# Shaping a nanobody interface for a lipoate–protein ligase

The target is lipoate–protein ligase from Candidatus Bathyarchaeota archaeon.

Target sequence: MCTPIKNGQTDLALSRQRIHTADYKAPGGKLVRVTIIEDSGIIRQAQITGDFFLLPEESLTRLEQSLIGIMITESAVKKVVDDFFTETGAQGLGVTREDFAKAITSVKEPD

Starting nanobody, numbered sequentially along the chain: QVQLQESGGGLVQAGGSLRLSCAASEHTYSRNILGWFRQAPGKEREFVAAIHWRLGETYYADSVKGRFTISRDNAKRTQYLQMSSLKPEDTAVYYCAAAWGIEYITNPDLVDYWGQGTQVTVSS

Computed backbone of the complex, before any changes:
């Protein structure tokens, strides 16, 4: 079995990473919760949860993967989210691509 | 549509070096993991190396670690596999690949886009 080995970086104990969480209430009434592990403005990991549905079933994990490596800015997030929905044809029930983009960028807003 | 095109394959003597290139037409950004598989005659495709397109982080199969180096040039939409200290067992068709995430790249069934392959033959 081949085992990928990450070059030179092995743990989060280096304390350079920050965790951001935000809840966004979409106009359609669904909650979108976003948790981002961030390093120097760059998304290292993203988790999106909530009471919405995103179809096909695999789309949410794929959206989360698509965010890795971008800066948390309105323009970068909007572009990746728009491209994701356009390329995959994913459909949200109770949420739109704009709702996801707003939810993701809201992690930068203090409470 | 993503189209992946490999180049740089050929015949090389054991101990030699070869650099493979894989150019992407566009759209690889939604598939953030770019990499290489290889398939020797009578064997299944096996993972060789991968790079995260945006982060630049690299991953290698144990059999090639220390001998192969993967890199990318985002402006040219091109990734490279520098192969050194080549052995006859490295002889294979090498395929460029794109996938959603690193947890998928070791399973060829989870790769979304494949190149057409380039032959590497290492003579003893």
């Amino acid at each position: 079995m081949c085992t990928p080995i990450k070059n030179g970086q092995t743990d989060l104990a280096l304390s350079r990473q920050r965790i951001h969480t935000a809840d966004y209430k979409a106009p359609g009434g669904k909650l979108v919760r976003v948790t981002i592990i961030e390093d120097s403005g760059i998304i290292r990991q993203a988790q999106i949860t909530g009471d919405f549905f995103l179809l096909p079933e695999e789309s949410l994990t794929r959206l989360e993967q698509s965010l890795i490596g971008i800066m948390i800015t309105e323009s970068a997030v909007k572009k990746v989210v728009d491209d994701f929905f356009t390329e995959t044809g994913a459909q949200g029930l109770g949420v739109t691509r704009e709702d996801f983009a707003k939810a993701i960028t809201s992690v930068k807003e203090p409470d | 549509q993503v189209q992946l095109q490999e180049s740089g394959g050929g015949l090389v003597q054991a101990g030699g070096s070869l650099r493979l290139s894989c150019a992407a037409s566009e759209h690889t950004y939604s598939r953030n993991i770019l990499g290489w598989f290889r398939q020797a005659p009578g064997k299944e495709r096996e993972f060789v190396a991968a790079i995260h397109w945006r982060l630049g982080e690299t991953y290698y199969a144990d059999s090639v670690k220390g001998r192969f180096t993967i890199s990318r040039d985002n402006a040219k939409r091109t990734q490279y596999l520098q192969m050194s200290s080549l052995k006859p067992e490295d002889t294979a068709v090498y395929y460029c690949a794109a996938a959603w995430g690193i947890e998928y790249i070791t399973n060829p069934d989870l790769v979304d886009y494949w190149g057409q392959g380039t032959q590497v033959t290492v003579s003893s």

Every complex described here is a computed model, and every binding outcome is a prediction drawn from such models, with nothing measured.

## The CDR3 loop

The first variant carries T106I, in the binder's CDR3, where the original threonine rests against target P4. T106I is predicted to have essentially no effect on binding. The isoleucine finds no lasting partner, which suggests that the contact with P4 contributes little. The starting design remains the template, meaning the best design so far and the one in which each new substitution is made.

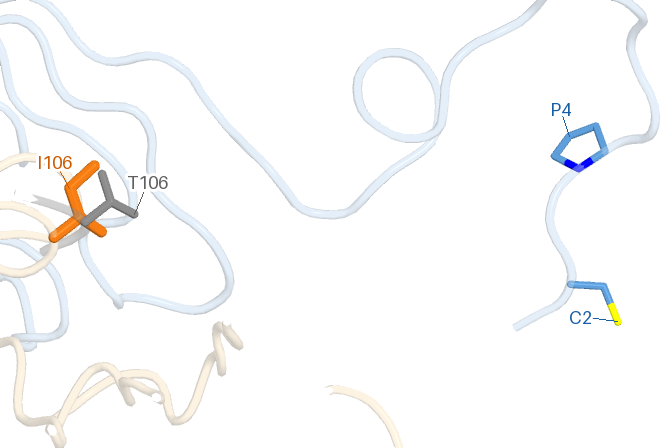
T106I beside target C2 and P4, with the old side chain in gray, the new one in orange and target residues in blue. These views use one predicted model apiece and draw its polar contacts as dashes; the text goes by what most predictions agree on, which may be fewer bonds.

W100D replaces a CDR3 tryptophan that lies against R62, F84 and T88, on a helical part of the target. The predicted interaction between the target and this variant suffers severely, and the model cannot place the binder reliably. Aspartate is short and charged, so it probably cannot cover the surface that the broad indole ring covers.

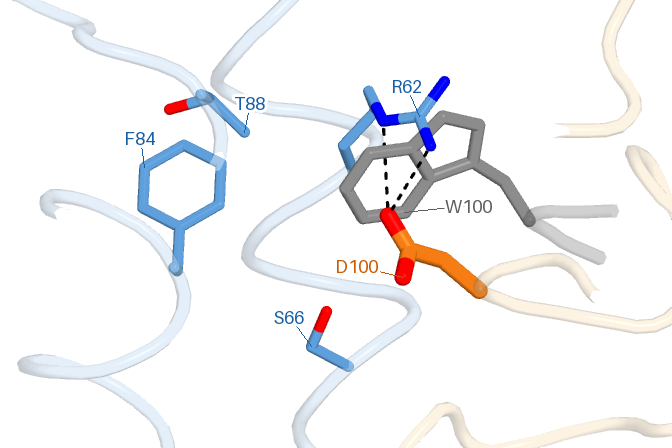
W100D with target R62, S66, F84 and T88.

W100Q exchanges the same tryptophan for glutamine, which is neutral and longer than aspartate. Owing to W100Q, the modelled complex weakens greatly, again with no dependable binding geometry. Since a neutral replacement fares as badly as a charged one, the likely problem is the loss of the large aromatic surface. The template keeps W100.

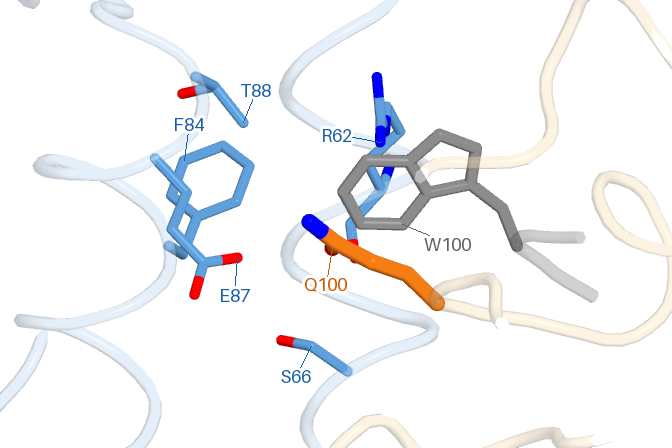
W100Q with target R62, S66, F84, E87 and T88.

## CDR1 and CDR3 near the target's helices

I33L changes the branching of a CDR1 side chain that has no steady contact with the target. I33L is predicted to improve binding, and this variant becomes the template. The leucine makes no lasting contact either, although the binder settles into a different position. Direct contacts do not explain the gain; altered packing within the nanobody is one possibility.

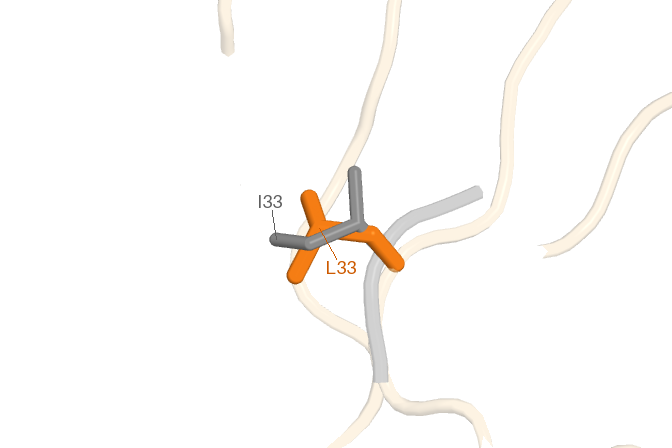
I33L, with no target residue near enough to be drawn.

G101L puts a bulky side chain on a CDR3 glycine that only grazes target Q65. The computed interaction with the G101L variant suffers heavily, and no convincing arrangement of the two proteins emerges. There may be too little room beside the target helix, or the loop may need a backbone shape that glycine adopts most easily.

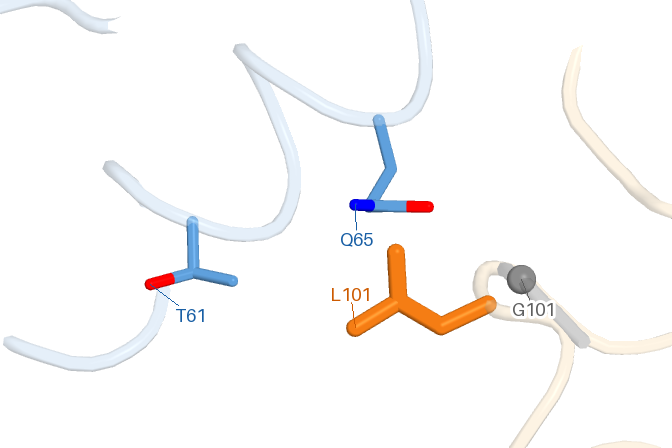
G101L laid onto the earlier design's pose, with target T61 and Q65.

R31N alters a CDR1 arginine that forms a salt bridge with target E87. Owing to R31N, the complex is expected to weaken sharply. The binder no longer has a well-defined position. Asparagine can form hydrogen bonds, but it lacks the positive charge and reach that probably make arginine a good partner for this glutamate.

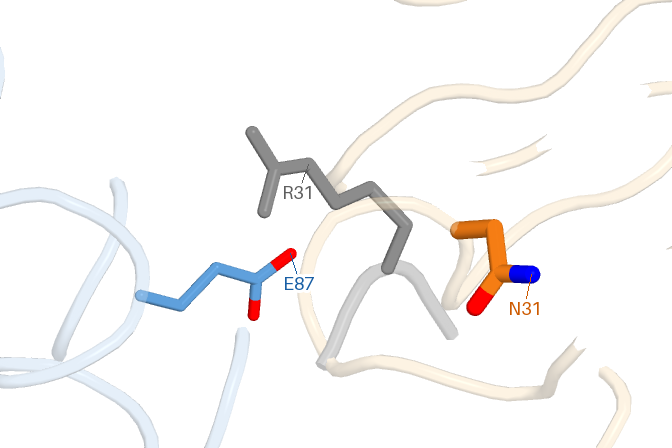
R31N with target E87.

R31F trades the same salt-bridging arginine for an aromatic ring. R31F is predicted to weaken binding greatly, and it too leaves the binder's placement uncertain. Neither a small polar residue nor a large nonpolar one stands in for arginine, which points to the charge pairing as the important feature. The template retains R31.

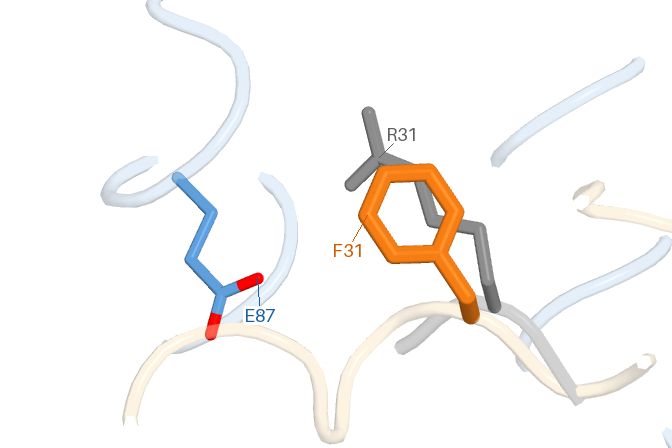
R31F with target E87.

## CDR2 at the target's loop, and neighbouring CDR3

R54N shortens a CDR2 arginine that lies along G69 and I70, in a loop of the target. The modelled interaction with the R54N variant suffers. The binder shifts, and the asparagine hydrogen-bonds to the backbone of target I68 while staying against G69, but the contact with I70 is gone. The new hydrogen bond apparently does not repay the loss of the longer side chain's packing.

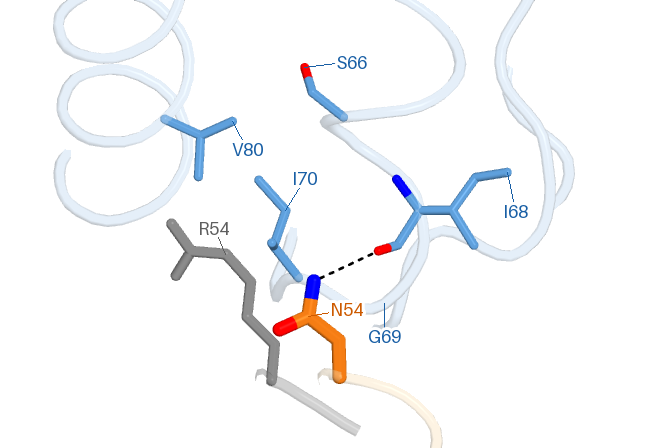
R54N with target S66, I68, G69, I70 and V80.

G101P returns to the CDR3 glycine that brushes target Q65. Owing to G101P, the predicted complex weakens drastically, and its geometry cannot be assigned with confidence. Proline both adds bulk and restricts the backbone, so this result, like that of G101L, fits a need for either space or conformational freedom.

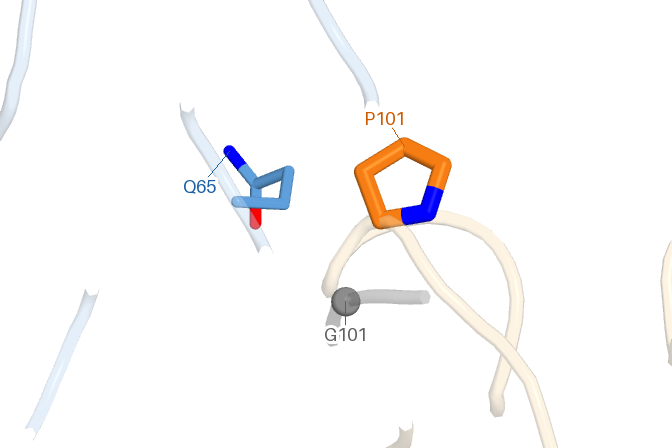
G101P laid onto the earlier design's pose, with target Q65.

L55F enlarges a CDR2 leucine that nestles against target R44, on a strand, and the loop residues I68 and G69. L55F is expected to weaken binding severely. The model finds no reliable way to seat this variant. Phenylalanine is also hydrophobic, but its rigid ring may be too large for the space that leucine fills.

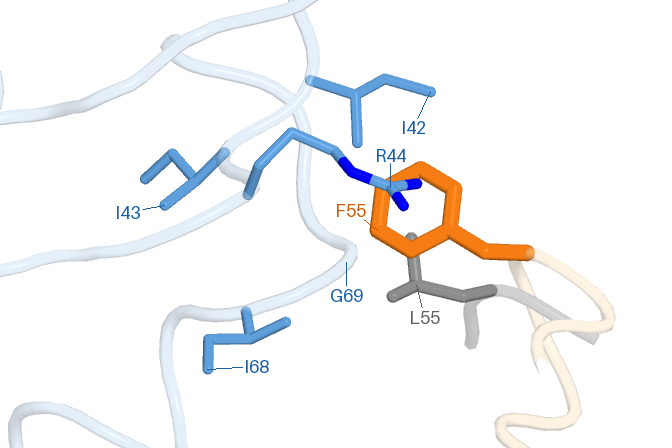
L55F with target I42, I43, R44, I68 and G69.

H52N replaces a CDR2 histidine that leans on target I68. The computed interaction with the H52N variant suffers greatly, with no trustworthy bound position. Asparagine can mimic some of histidine's hydrogen bonding, but it probably offers too little surface to the nonpolar isoleucine.

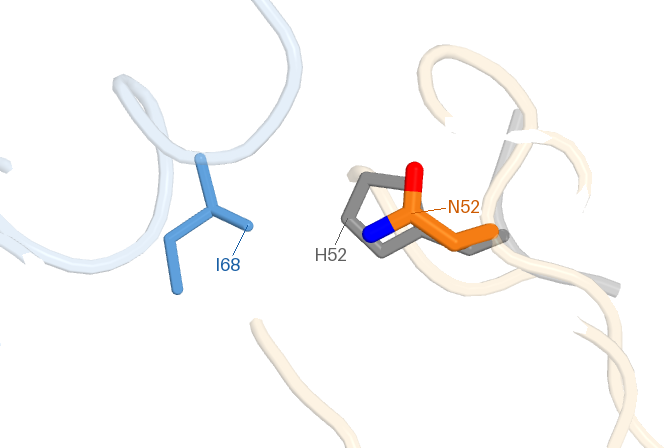
H52N with target I68.

L55V puts a smaller, beta-branched residue in place of the leucine that meets target R44, I68 and G69. Owing to L55V, the modelled complex weakens greatly. Valine only skims those residues, the binder moves, and its framework residue F47 comes to rest on target C2 without making up the loss. Taken with L55F, this suggests that position 55 needs a particular size and shape as well as hydrophobicity. The template still carries only I33L.

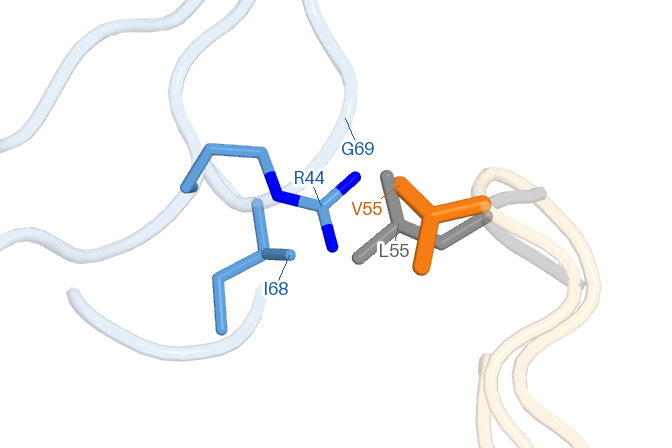
L55V with target R44, I68 and G69, the old binder laid onto the new pose.

## The polar residues of CDR1

N32D converts an amide to a carboxylate at a CDR1 position that hydrogen-bonds to the backbone of target S66. N32D is predicted to weaken binding sharply, and the binder's position becomes uncertain. Although nearly the same shape as asparagine, aspartate cannot donate a side-chain hydrogen bond, and its negative charge would probably sit poorly near backbone carbonyl oxygens.

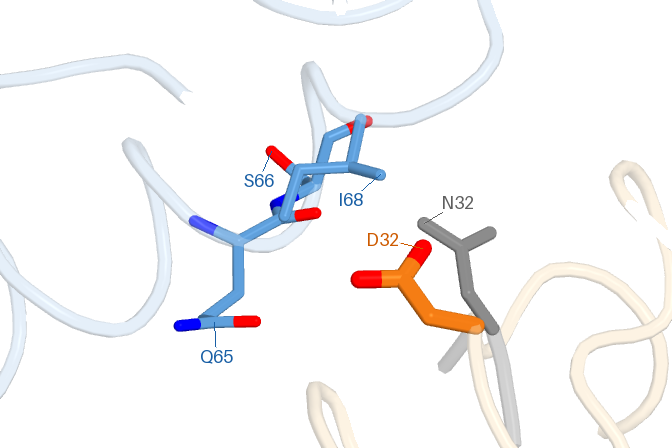
N32D with target Q65, S66 and I68.

S30R places a long, positive side chain where a CDR1 serine hydrogen-bonds to target E87. The predicted interaction with the S30R variant suffers. The arginine forms salt bridges with target D83 and E87 but also approaches the like-charged target K79. The binder shifts, bringing its Y104 against target T61. Repulsion or the change in seating may outweigh the new bridges, so an added charge has to be judged against all its neighbours.

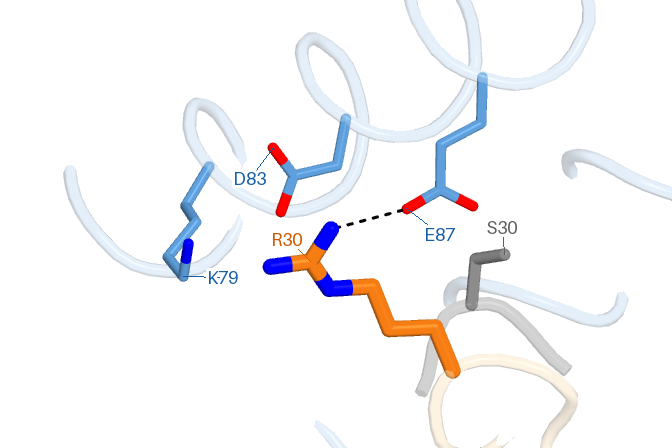
S30R with target K79, D83 and E87.

## Across the CDR loops

W53R replaces a CDR2 tryptophan that has no persistent contact with the target. Owing to W53R, the complex is predicted to strengthen, and the template now carries both I33L and W53R. The binder adjusts its position, yet the arginine has no steady partner on the target either, so its contacts leave the improvement unexplained.

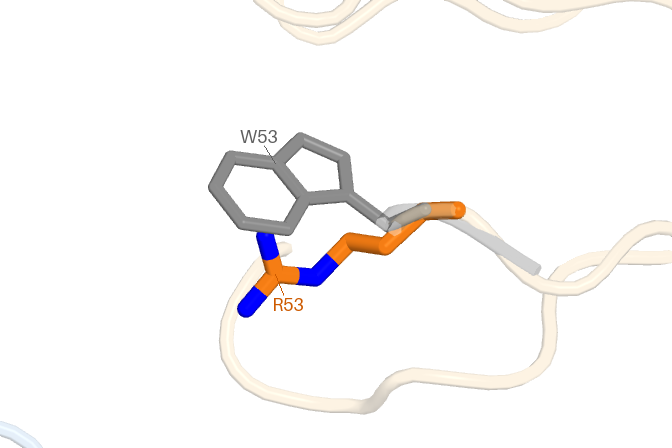
W53R, with no target residue near enough to be drawn.

G101A adds just a methyl group to the CDR3 glycine that lightly touches target Q65. G101A is expected to weaken binding relative to the new template. The alanine does pack against Q65, and the penalty is smaller than those of leucine and proline in the previous template. Even a minimal side chain seems to crowd this spot or disturb the loop's preferred shape, so G101 stays.

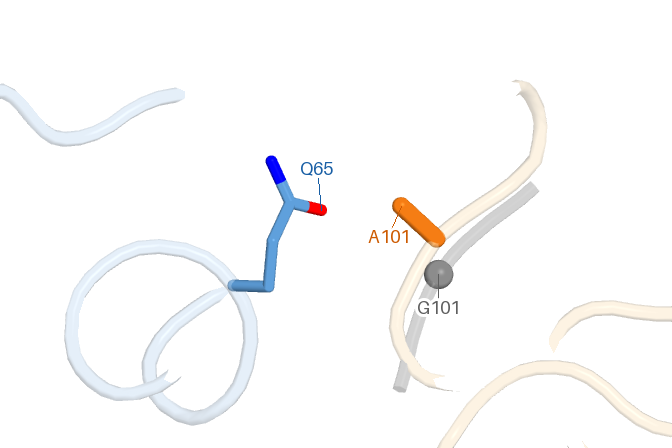
G101A with target Q65.

N32P replaces the CDR1 asparagine, which in this template hydrogen-bonds to the backbone of target Q65, S66 and I68. The modelled interaction with the N32P variant suffers. Proline makes only glancing contact with Q65 and S66. Elsewhere, binder R54 gains hydrogen bonds to the backbone of target S66 and I68, while binder L55 loses its contact with target R44. As with N32D, the likely cost is the missing amide donor, and the substitution is not kept.

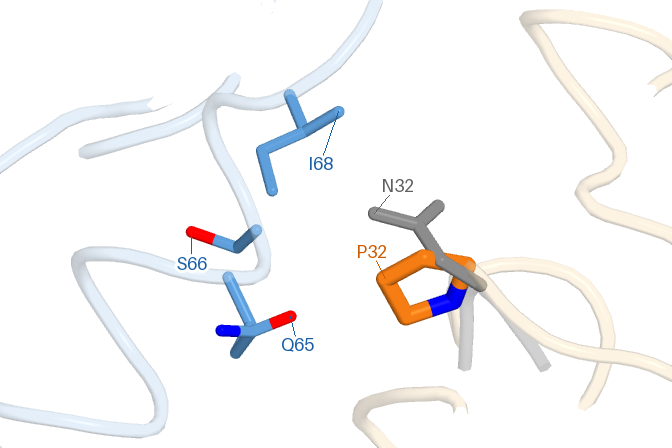
N32P with target Q65, S66 and I68.

## The interface as a whole

The best design is the starting nanobody with I33L and W53R. It is predicted to bind far better than the start, and its interface is modelled with confidence.

Final sequence: QVQLQESGGGLVQAGGSLRLSCAASEHTYSRNLLGWFRQAPGKEREFVAAIHRRLGETYYADSVKGRFTISRDNAKRTQYLQMSSLKPEDTAVYYCAAAWGIEYITNPDLVDYWGQGTQVTVSS

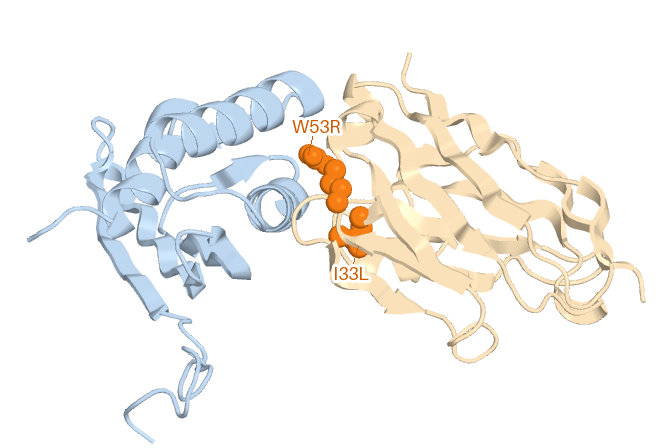
The whole final complex, with the target in pale blue, the binder in pale orange and the side chains changed by I33L and W53R as orange spheres.

The predictions favor a binder that engages both the target's helical surface and the nearby loop and strand. On the helices, they favor a large aromatic residue at binder position 100, against target R62, F84 and T88, followed by glycine at 101. Target E87 is best served by a long, positive side chain at binder position 31 and a small hydrogen-bonding one at 30. At binder position 32, the preference is for a neutral amide that can bond to the target backbone at Q65, S66 and I68.

Along the target loop from I68 to I70, the models favor close packing by CDR2: a histidine ring at 52, a long arginine at 54 and a leucine-sized hydrophobe at 55. Binder E57 also forms a salt bridge with target R44, and binder H27 rests on target E87, though no variant tests either.

The changes to avoid, by these predictions, are stripping the ring from binder position 100 or 52, removing the charge at 31 or the amide at 32, shortening 54, resizing 55, giving 101 a side chain, and placing an arginine at 30 near target K79. The computed gains come from leaving those positions intact and placing leucine at 33 and arginine at 53, beside the residues that touch the target.